# Side-chain substitutions in a minibinder against a DUF4258 protein

The target is a DUF4258 domain-containing protein from the Parcubacteria group. The binding site centres on its C-terminal helix and the adjoining loops.

Target sequence: MKNFRKAKEFFWTNHAQRKMRFYRLSESRVKRVLHTPKRVEQGIAPDTAAMMQRAGTLKHPYEIWVMVQDTDKHRKIISAWRYPGTTKPGEPLPEEILREVELSIKQ

Starting 89-residue minibinder: SEKERIYQEILEKALSVFKKIKEEAEKQGKKVDLDIEELAKRIAEMIKNSPLPKEFAERMSKRLEEIKNYVIDALKKGLIGNLPPPYVN

The two are predicted to dock like this:
């Protein structure tokens, strides 16, 4: 039986840690998004998902997004960001595309 | 069909954008291991799950153009690896 009730092990990629530092997002804040997301979108890459919560104020709303890649035993945190404003369901996520491009370019 | 035409339009736009990014990066001596065709196809596949394909395509096309300009500018400034948030226009 592969559906255990135990917590998955988190793995924080270097890319995600850099984004979290830039956007001043703690591990606790990221875990909150993952625990109670307002919306979940299927990611561009295989086995990935993007999860979000609303944040900010009514006058200055923004969203906190977290991208994960899951296996049976691991949840890899592959990116996180603050999106200025609000998105509609299915809206293209520029940070997702930028991640793929940025990672592909080697020095 | 309209969905198929929209798919092809986004696919062609994404291919064009990623090719120009790759060309600029390679001109600056960087290696690019991006599978342009696979990424463009994955982006175009998002049309299949969109309730409003034409509206999605318009926003995606705008985002792809913004990404192109942003990445090329960052390459010219030596900022790849330290990209700020993308522009919102």
């Amino acid at each position: 039986m592969k559906n255990f009730r135990k917590a998955k092990e988190f793995f924080w990629t270097n890319h995600a840690q850099r984004k979290m530092r830039f956007y001043r997002l703690s591990e606790s804040r990221v875990k909150r998004v993952l625990h109670t997301p307002k919306r979940v979108e299927q990611g561009i890459a295989p086995d990935t998902a993007a999860m979000m919560q609303r944040a900010g104020t009514l006058k200055h709303p923004y969203e906190i997004w977290v991208m994960v890649q899951d296996t049976d035993k691991h949840r890899k945190i592959i990116s996180a960001w603050r999106y200025p404003g609000t998105t509609k369901p299915g809206e293209p996520l520029p940070e997702e595309i930028l991640r793929e491009v940025e990672l592909s370019i080697k020095q | 069909s309209e969905k198929e035409r929209i798919y092809q339009e986004i696919l062609e736009k994404a291919l064009s954008v990623f090719k120009k990014i790759k060309e600029e990066a390679e001109k600056q001596g960087k290696k690019v291991d991006l599978d342009i065709e696979e990424l463009a196809k994955r982006i175009a596949e998002m049309i299949k799950n969109s309730p409003l394909p034409k509206e999605f395509a318009e926003r995606m096309s705008k985002r792809l153009e913004e990404i192109k300009n942003y990445v090329i500018d960052a390459l010219k400034k030596g900022l790849i690896g330290n990209l700020p948030p993308p522009y919102v226009n």

All structures and binding effects described here are computed, and none is measured. Each round modifies the working design, the best variant so far.

## Round 1. D33S+M60L+L83N

Binder Asp33 makes a backbone hydrogen bond with target Ser104, Met60 rests on target Pro92 and Ile97, and Leu83 meets target Glu102. The binder bearing these substitutions is predicted to bind less well than the start, which is retained. No reliable pose emerges, so poorer nonpolar packing is only a possible cause.

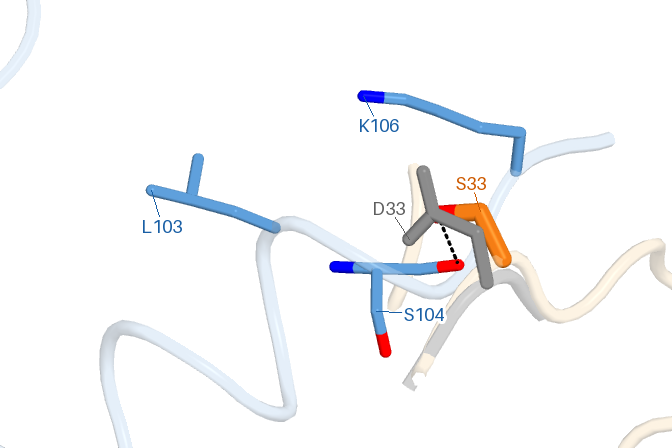
D33S, with the old side chain gray, the new one orange, and target Leu103, Ser104 and Lys106 blue. Each close-up shows one of several predicted models, with close polar atoms joined by dashes; the text follows the consensus of the predictions, so the two can differ.

## Round 2. V32I+V88S+N89Q

Binder Val32 grazes target Ser104 and Ile105, Val88 grazes target Pro84, and Asn89 has no lasting contact. The prediction is enhanced binding, and this variant becomes the working design. Ile32 settles against both its neighbours, Ser88 is free, and Gln89 skims target residues 83–86. Isoleucine's extra carbon plausibly fills a gap, although its effect is not isolated.

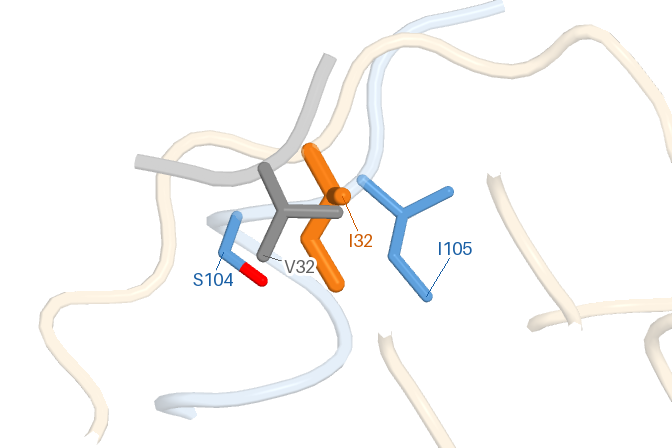
V32I beside target Ser104 and Ile105.

## Round 3. F18W+K31E+R42F

Binder Phe18 covers target Ile97 and Val101, Lys31 pairs backbones with target Lys106, and Arg42 lies against target Ile44 and Ala45. The combination is predicted to reduce affinity sharply and is dropped. The pose is uncertain, but tryptophan may crowd the helix.

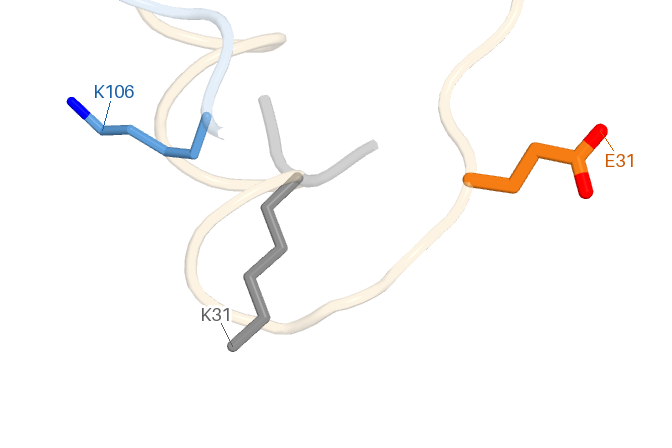
K31E near target Lys106, overlaid on the earlier pose.

## Round 4. I32V+P86A

Binder Ile32 contacts target Ser104 and Ile105, while Pro86 has no stable partner. In the model, the pair seems to hurt binding and is set aside. Val32 scarcely reaches those residues, and a new backbone hydrogen bond from Ala86 to target Glu95 apparently does not compensate.

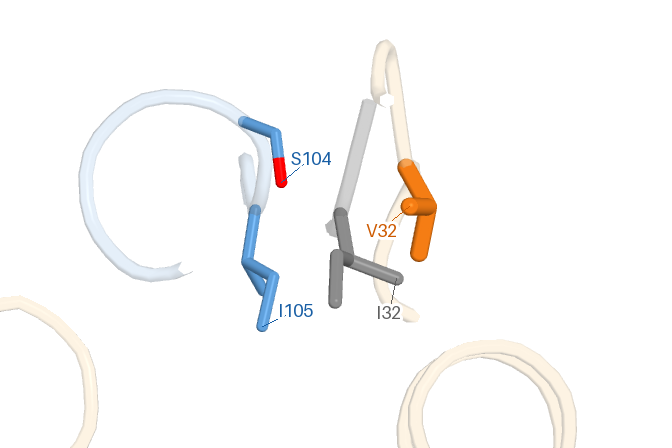
I32V beside target Ser104 and Ile105.

## Round 5. I32V+Y70A+P85E

Binder Ile32, on target Ser104 and Ile105, changes alongside Tyr70 and Pro85, both on target Leu98. The set is computed to be strongly unfavorable and is not kept. Glu85 gains a salt bridge to target Lys19 and a hydrogen bond to target Tyr23, but Ala70 disengages and Val32 only brushes target Ser104. The lost packing may outweigh these polar gains.

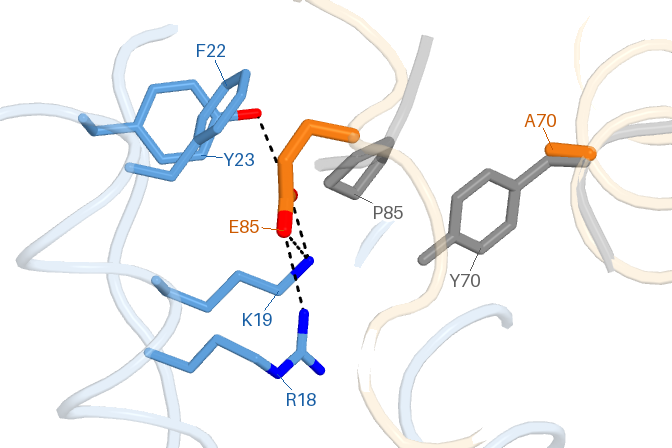
P85E+Y70A with target Arg18, Lys19, Phe22 and Tyr23, the old binder overlaid on the new pose.

## Round 6. D33P+L64V+Y87R

Binder Asp33 bonds to the backbone of target Ser104 and forms a salt bridge with target Lys106. Leu64 lacks a steady contact, and Tyr87 leans on target Pro94. This variant is predicted to bind far worse than the working design and is discarded. It cannot be placed reliably; proline, lacking an amide hydrogen, may disrupt the backbone pairing.

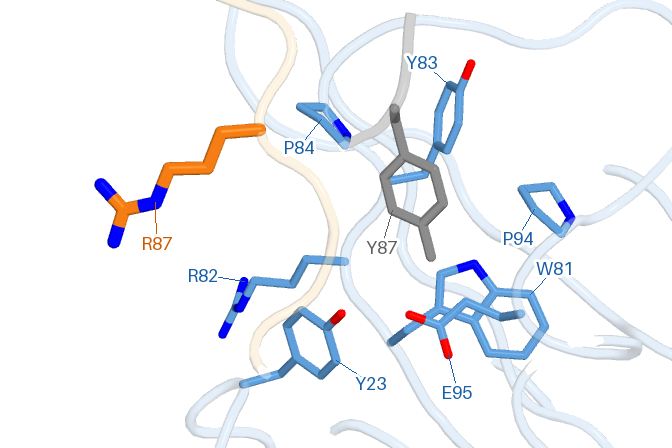
Y87R near target Tyr83, Pro84 and Pro94, overlaid on the earlier pose.

## Round 7. M60F+I67H

Binder Met60 and Ile67 both touch target Ile97, and Met60 also meets target Pro92. The prediction is greatly reduced binding, so both originals stay. Phe60 keeps the same partners, whereas His67 leaves target Ile97 and hydrogen-bonds to target Glu95. Contacts with target Glu100, Val101 and Ser104 are lost elsewhere, suggesting that added bulk or polarity unsettles the fit along the helix.

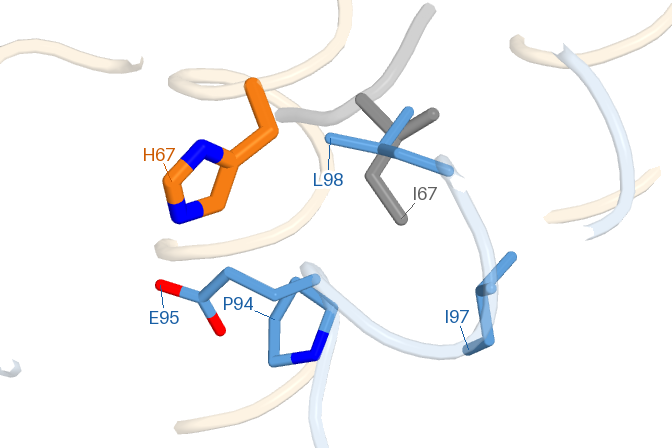
I67H among target Pro94, Glu95, Ile97 and Leu98.

## Round 8. F18Y+R42P+L64G

Binder Phe18 sits on target Ile97 and Val101, Arg42 meets target Ile44 and Ala45, and Leu64 has no firm partner. These substitutions are predicted to lower affinity greatly and are rejected. No dependable pose results; proline and glycine probably destabilize the binder's second and third helices.

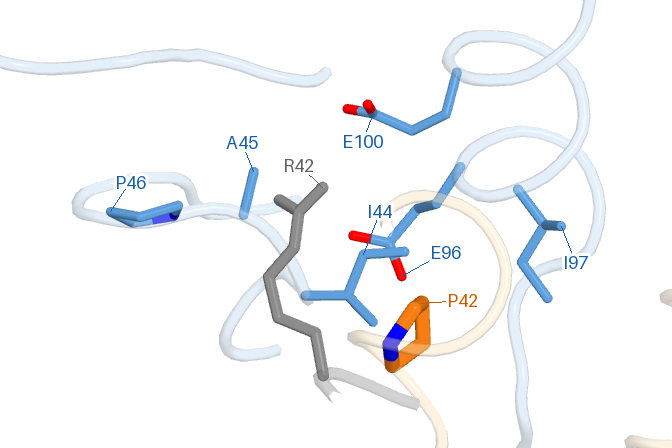
R42P near target Ile44, Ala45 and Glu100, overlaid on the earlier pose.

## Round 9. I32M+I43V+N82Q

Binder Ile32 contacts target Ser104 and Ile105, Ile43 contacts target Ile97, and Asn82 is unengaged. The changes seem to weaken modelled binding and are not adopted. Met32 touches the helix only lightly, Val43 still reaches target Ile97, and Gln82 stays free. Flexible methionine may fit less snugly than branched isoleucine.

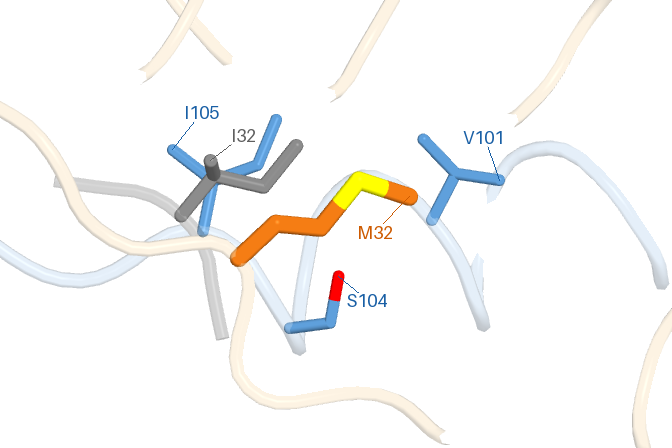
I32M beside target Val101, Ser104 and Ile105.

## Round 10. R59N+L64V

Binder Arg59 lightly touches target Glu91 and Pro92, while Leu64 makes no persistent contact. The pair is predicted to be highly unfavorable and is dropped. Asn59 loses contact, Val64 grazes target Ile97, and binder Phe56 moves from target Pro92 to Pro89 and Gly90. Removing a positive charge near the glutamate may contribute, as may altered packing within the binder.

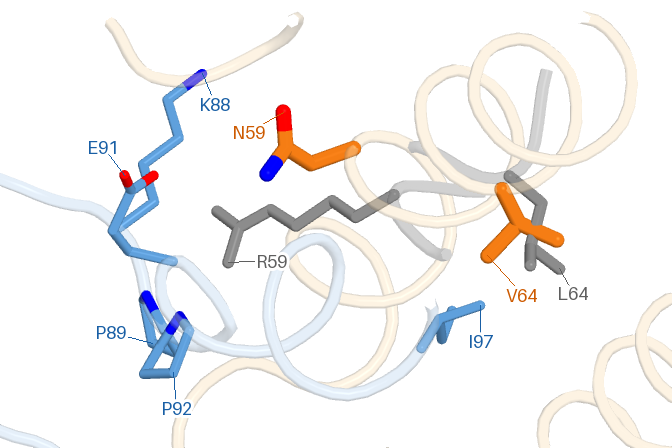
R59N+L64V with target Glu91, Pro92 and Ile97.

## Round 11. F18I+R42M

Binder Phe18 spans target Ile97 and Val101, and Arg42 adjoins target Ile44 and Ala45. The resulting binder is expected to hold the target far less well and is set aside. Its pose is unresolved, but with both replacements nonpolar, hydrophobicity alone appears insufficient.

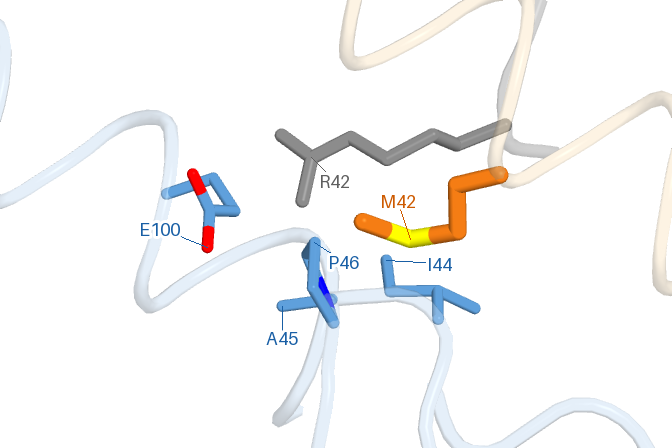
R42M near target Ile44, Ala45 and Pro46, overlaid on the earlier pose.

## Round 12. K30Q+L75T+G81Y

Binder Lys30 and Leu75 flank target Ile105, Lys30 hydrogen-bonds to target Gln107, and Gly81 skims target Glu102. The calculation indicates much weaker binding, leaving the working design unchanged. Without a trustworthy pose, reduced cover of target Ile105 and crowding by tyrosine remain conjectures.

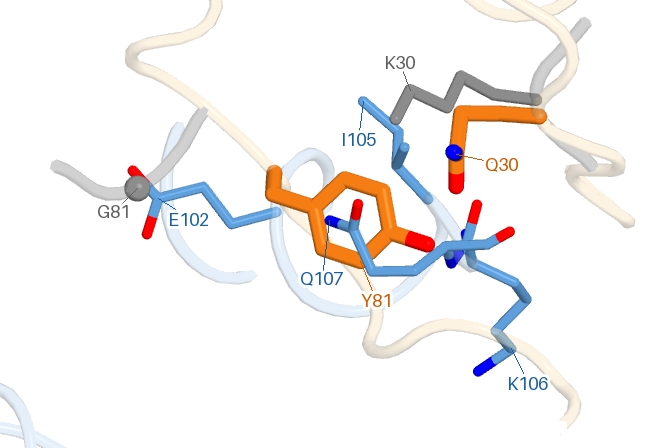
K30Q+G81Y near target Glu102, Ile105 and Gln107, overlaid on the earlier pose.

## Round 13. I32K+L34F+N82S

Binder Ile32 and Leu34 rest on target Ser104, Ile32 also reaches target Ile105, and Asn82 has no steady partner. The set is predicted to reduce affinity severely and is discarded. No clear pose forms, perhaps because this loop accommodates charge or bulk poorly.

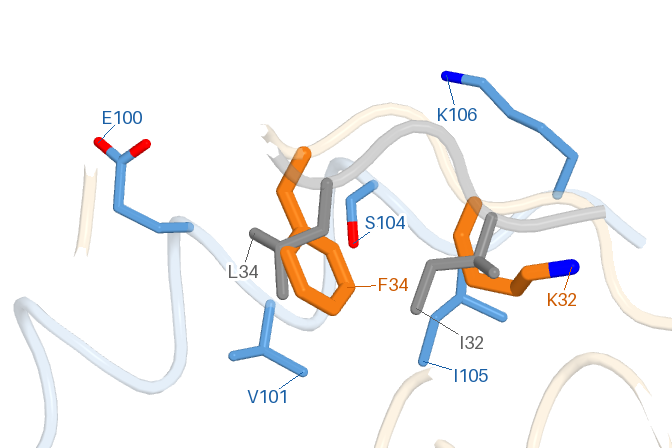
L34F+I32K near target Val101, Ser104 and Ile105, overlaid on the earlier pose.

## Round 14. K31R+Y87R

Binder Lys31 lies against target Lys106 and pairs with its backbone, while Tyr87 contacts target Pro94. The pair seems to help predicted binding greatly and joins the working design. Arg31 keeps those contacts and adds a hydrogen bond to the backbone of target Gln107; Arg87 merely brushes target Pro84. Binder Ile47 gains contact with target Pro92, and Phe56 with target Lys88 and Gly90. Better terminal anchoring or closer loop packing could be responsible, and neither substitution can be credited alone.

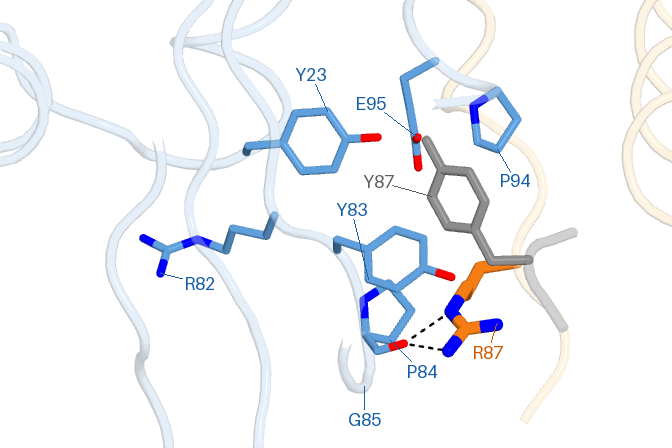
Y87R with target Tyr83, Pro84 and Pro94.

## Round 15. I32V+L34V

Binder Ile32 contacts target Ser104 and Ile105, and Leu34 shares the serine. Shortening both is computed to be very unfavorable, so neither change is kept. Val34 holds its contact, Val32 nearly disengages, and binder Arg42 loses a hydrogen bond to target Ile44. Looser packing here may propagate across the interface.

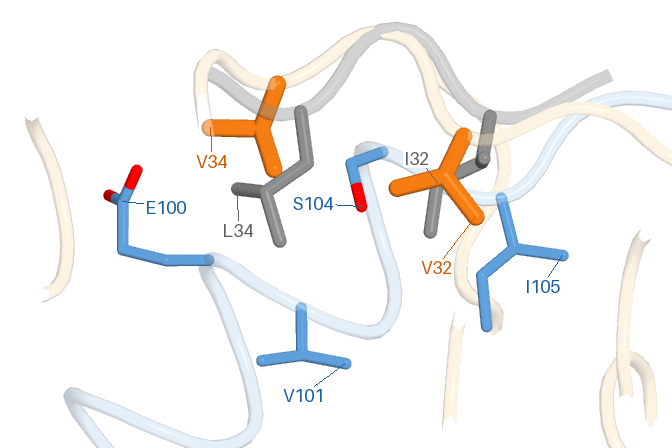
L34V+I32V beside target Glu100, Val101, Ser104 and Ile105.

## Round 16. R31P+P51V

Binder Arg31 engages target Lys106 and Gln107, and Pro51 grazes target Pro89 and Gly90. This binder is predicted to attach far more weakly and is rejected. Pro31 retains only the backbone bond to target Lys106, Val51 has no stable contact, and the pose shifts. Weaker anchoring is a likely contributor, since binder Lys30 also releases target Gln107.

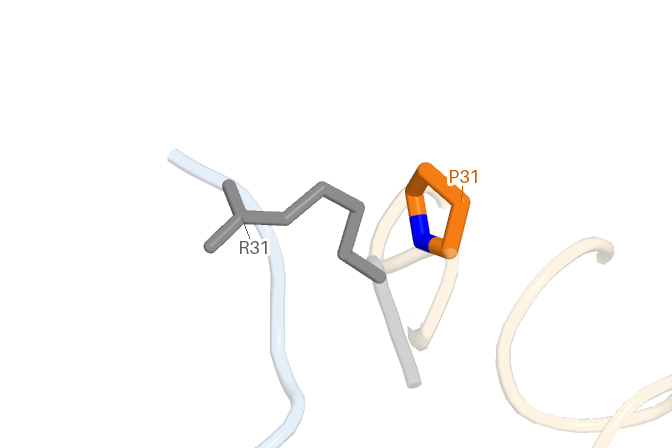
R31P, with the old binder overlaid on the new pose and no target residue close enough to draw.

## Round 17. R42P+E55D+L75A

Binder Arg42 hydrogen-bonds to the backbone of target Ile44, Glu55 forms a salt bridge with target Lys88, and Leu75 covers target Ile105. The substitutions are predicted to reduce affinity greatly and are dropped. Placement is unreliable, but proline may distort the second helix, and the shorter side chains may miss their partners.

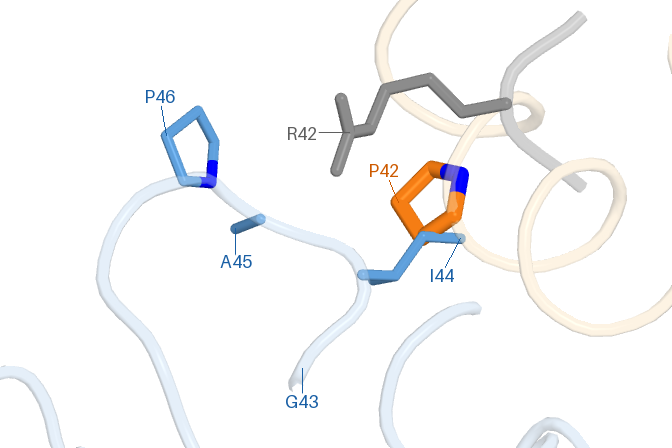
R42P near target Gly43, Ile44, Ala45 and Pro46, overlaid on the earlier pose.

## What the predictions favor

The best design is that of round 14, carrying K31R+V32I+Y87R+V88S+N89Q. It has a confidently modelled interface and is predicted to bind far better than the start.

Final sequence: SEKERIYQEILEKALSVFKKIKEEAEKQGKRIDLDIEELAKRIAEMIKNSPLPKEFAERMSKRLEEIKNYVIDALKKGLIGNLPPPRSQ

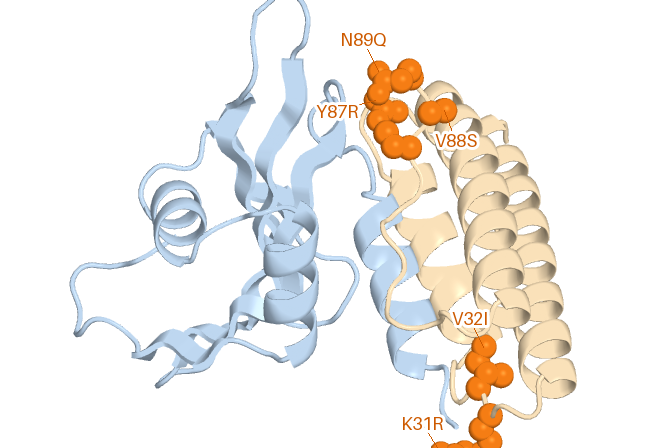
The final complex, with the target pale blue, the binder pale orange, and side chains differing from the start as orange spheres.

The predictions favor a closely fitted nonpolar surface along the target's C-terminal helix. Binder Phe18, Ile43, Met60, Leu64 and Ile67 surround target Ile97; Phe18, Ile21 and Val71 cover target Val101; and Ile32, Leu75 and Ile80 meet target Ile105. Every variant replacing binder Ile32 fares worse, although other substitutions always accompany that change.

Long polar side chains secure the edges. Binder Arg31 and Asp33 pair backbones with target Lys106 and Ser104, while Arg31 and Arg42 reach the backbones of target Gln107 and Ile44. Binder Glu55 and Arg59 complement the charges of target Lys88 and Glu91, in a loop covered by the binder's aromatic Phe56.

Although no substitution is tested alone, the predictions argue against introducing proline into the pairing loop, placing proline or glycine in the helices, and changing the size or polarity of fitted nonpolar side chains. New hydrogen bonds do not appear to repay the loss of that packing.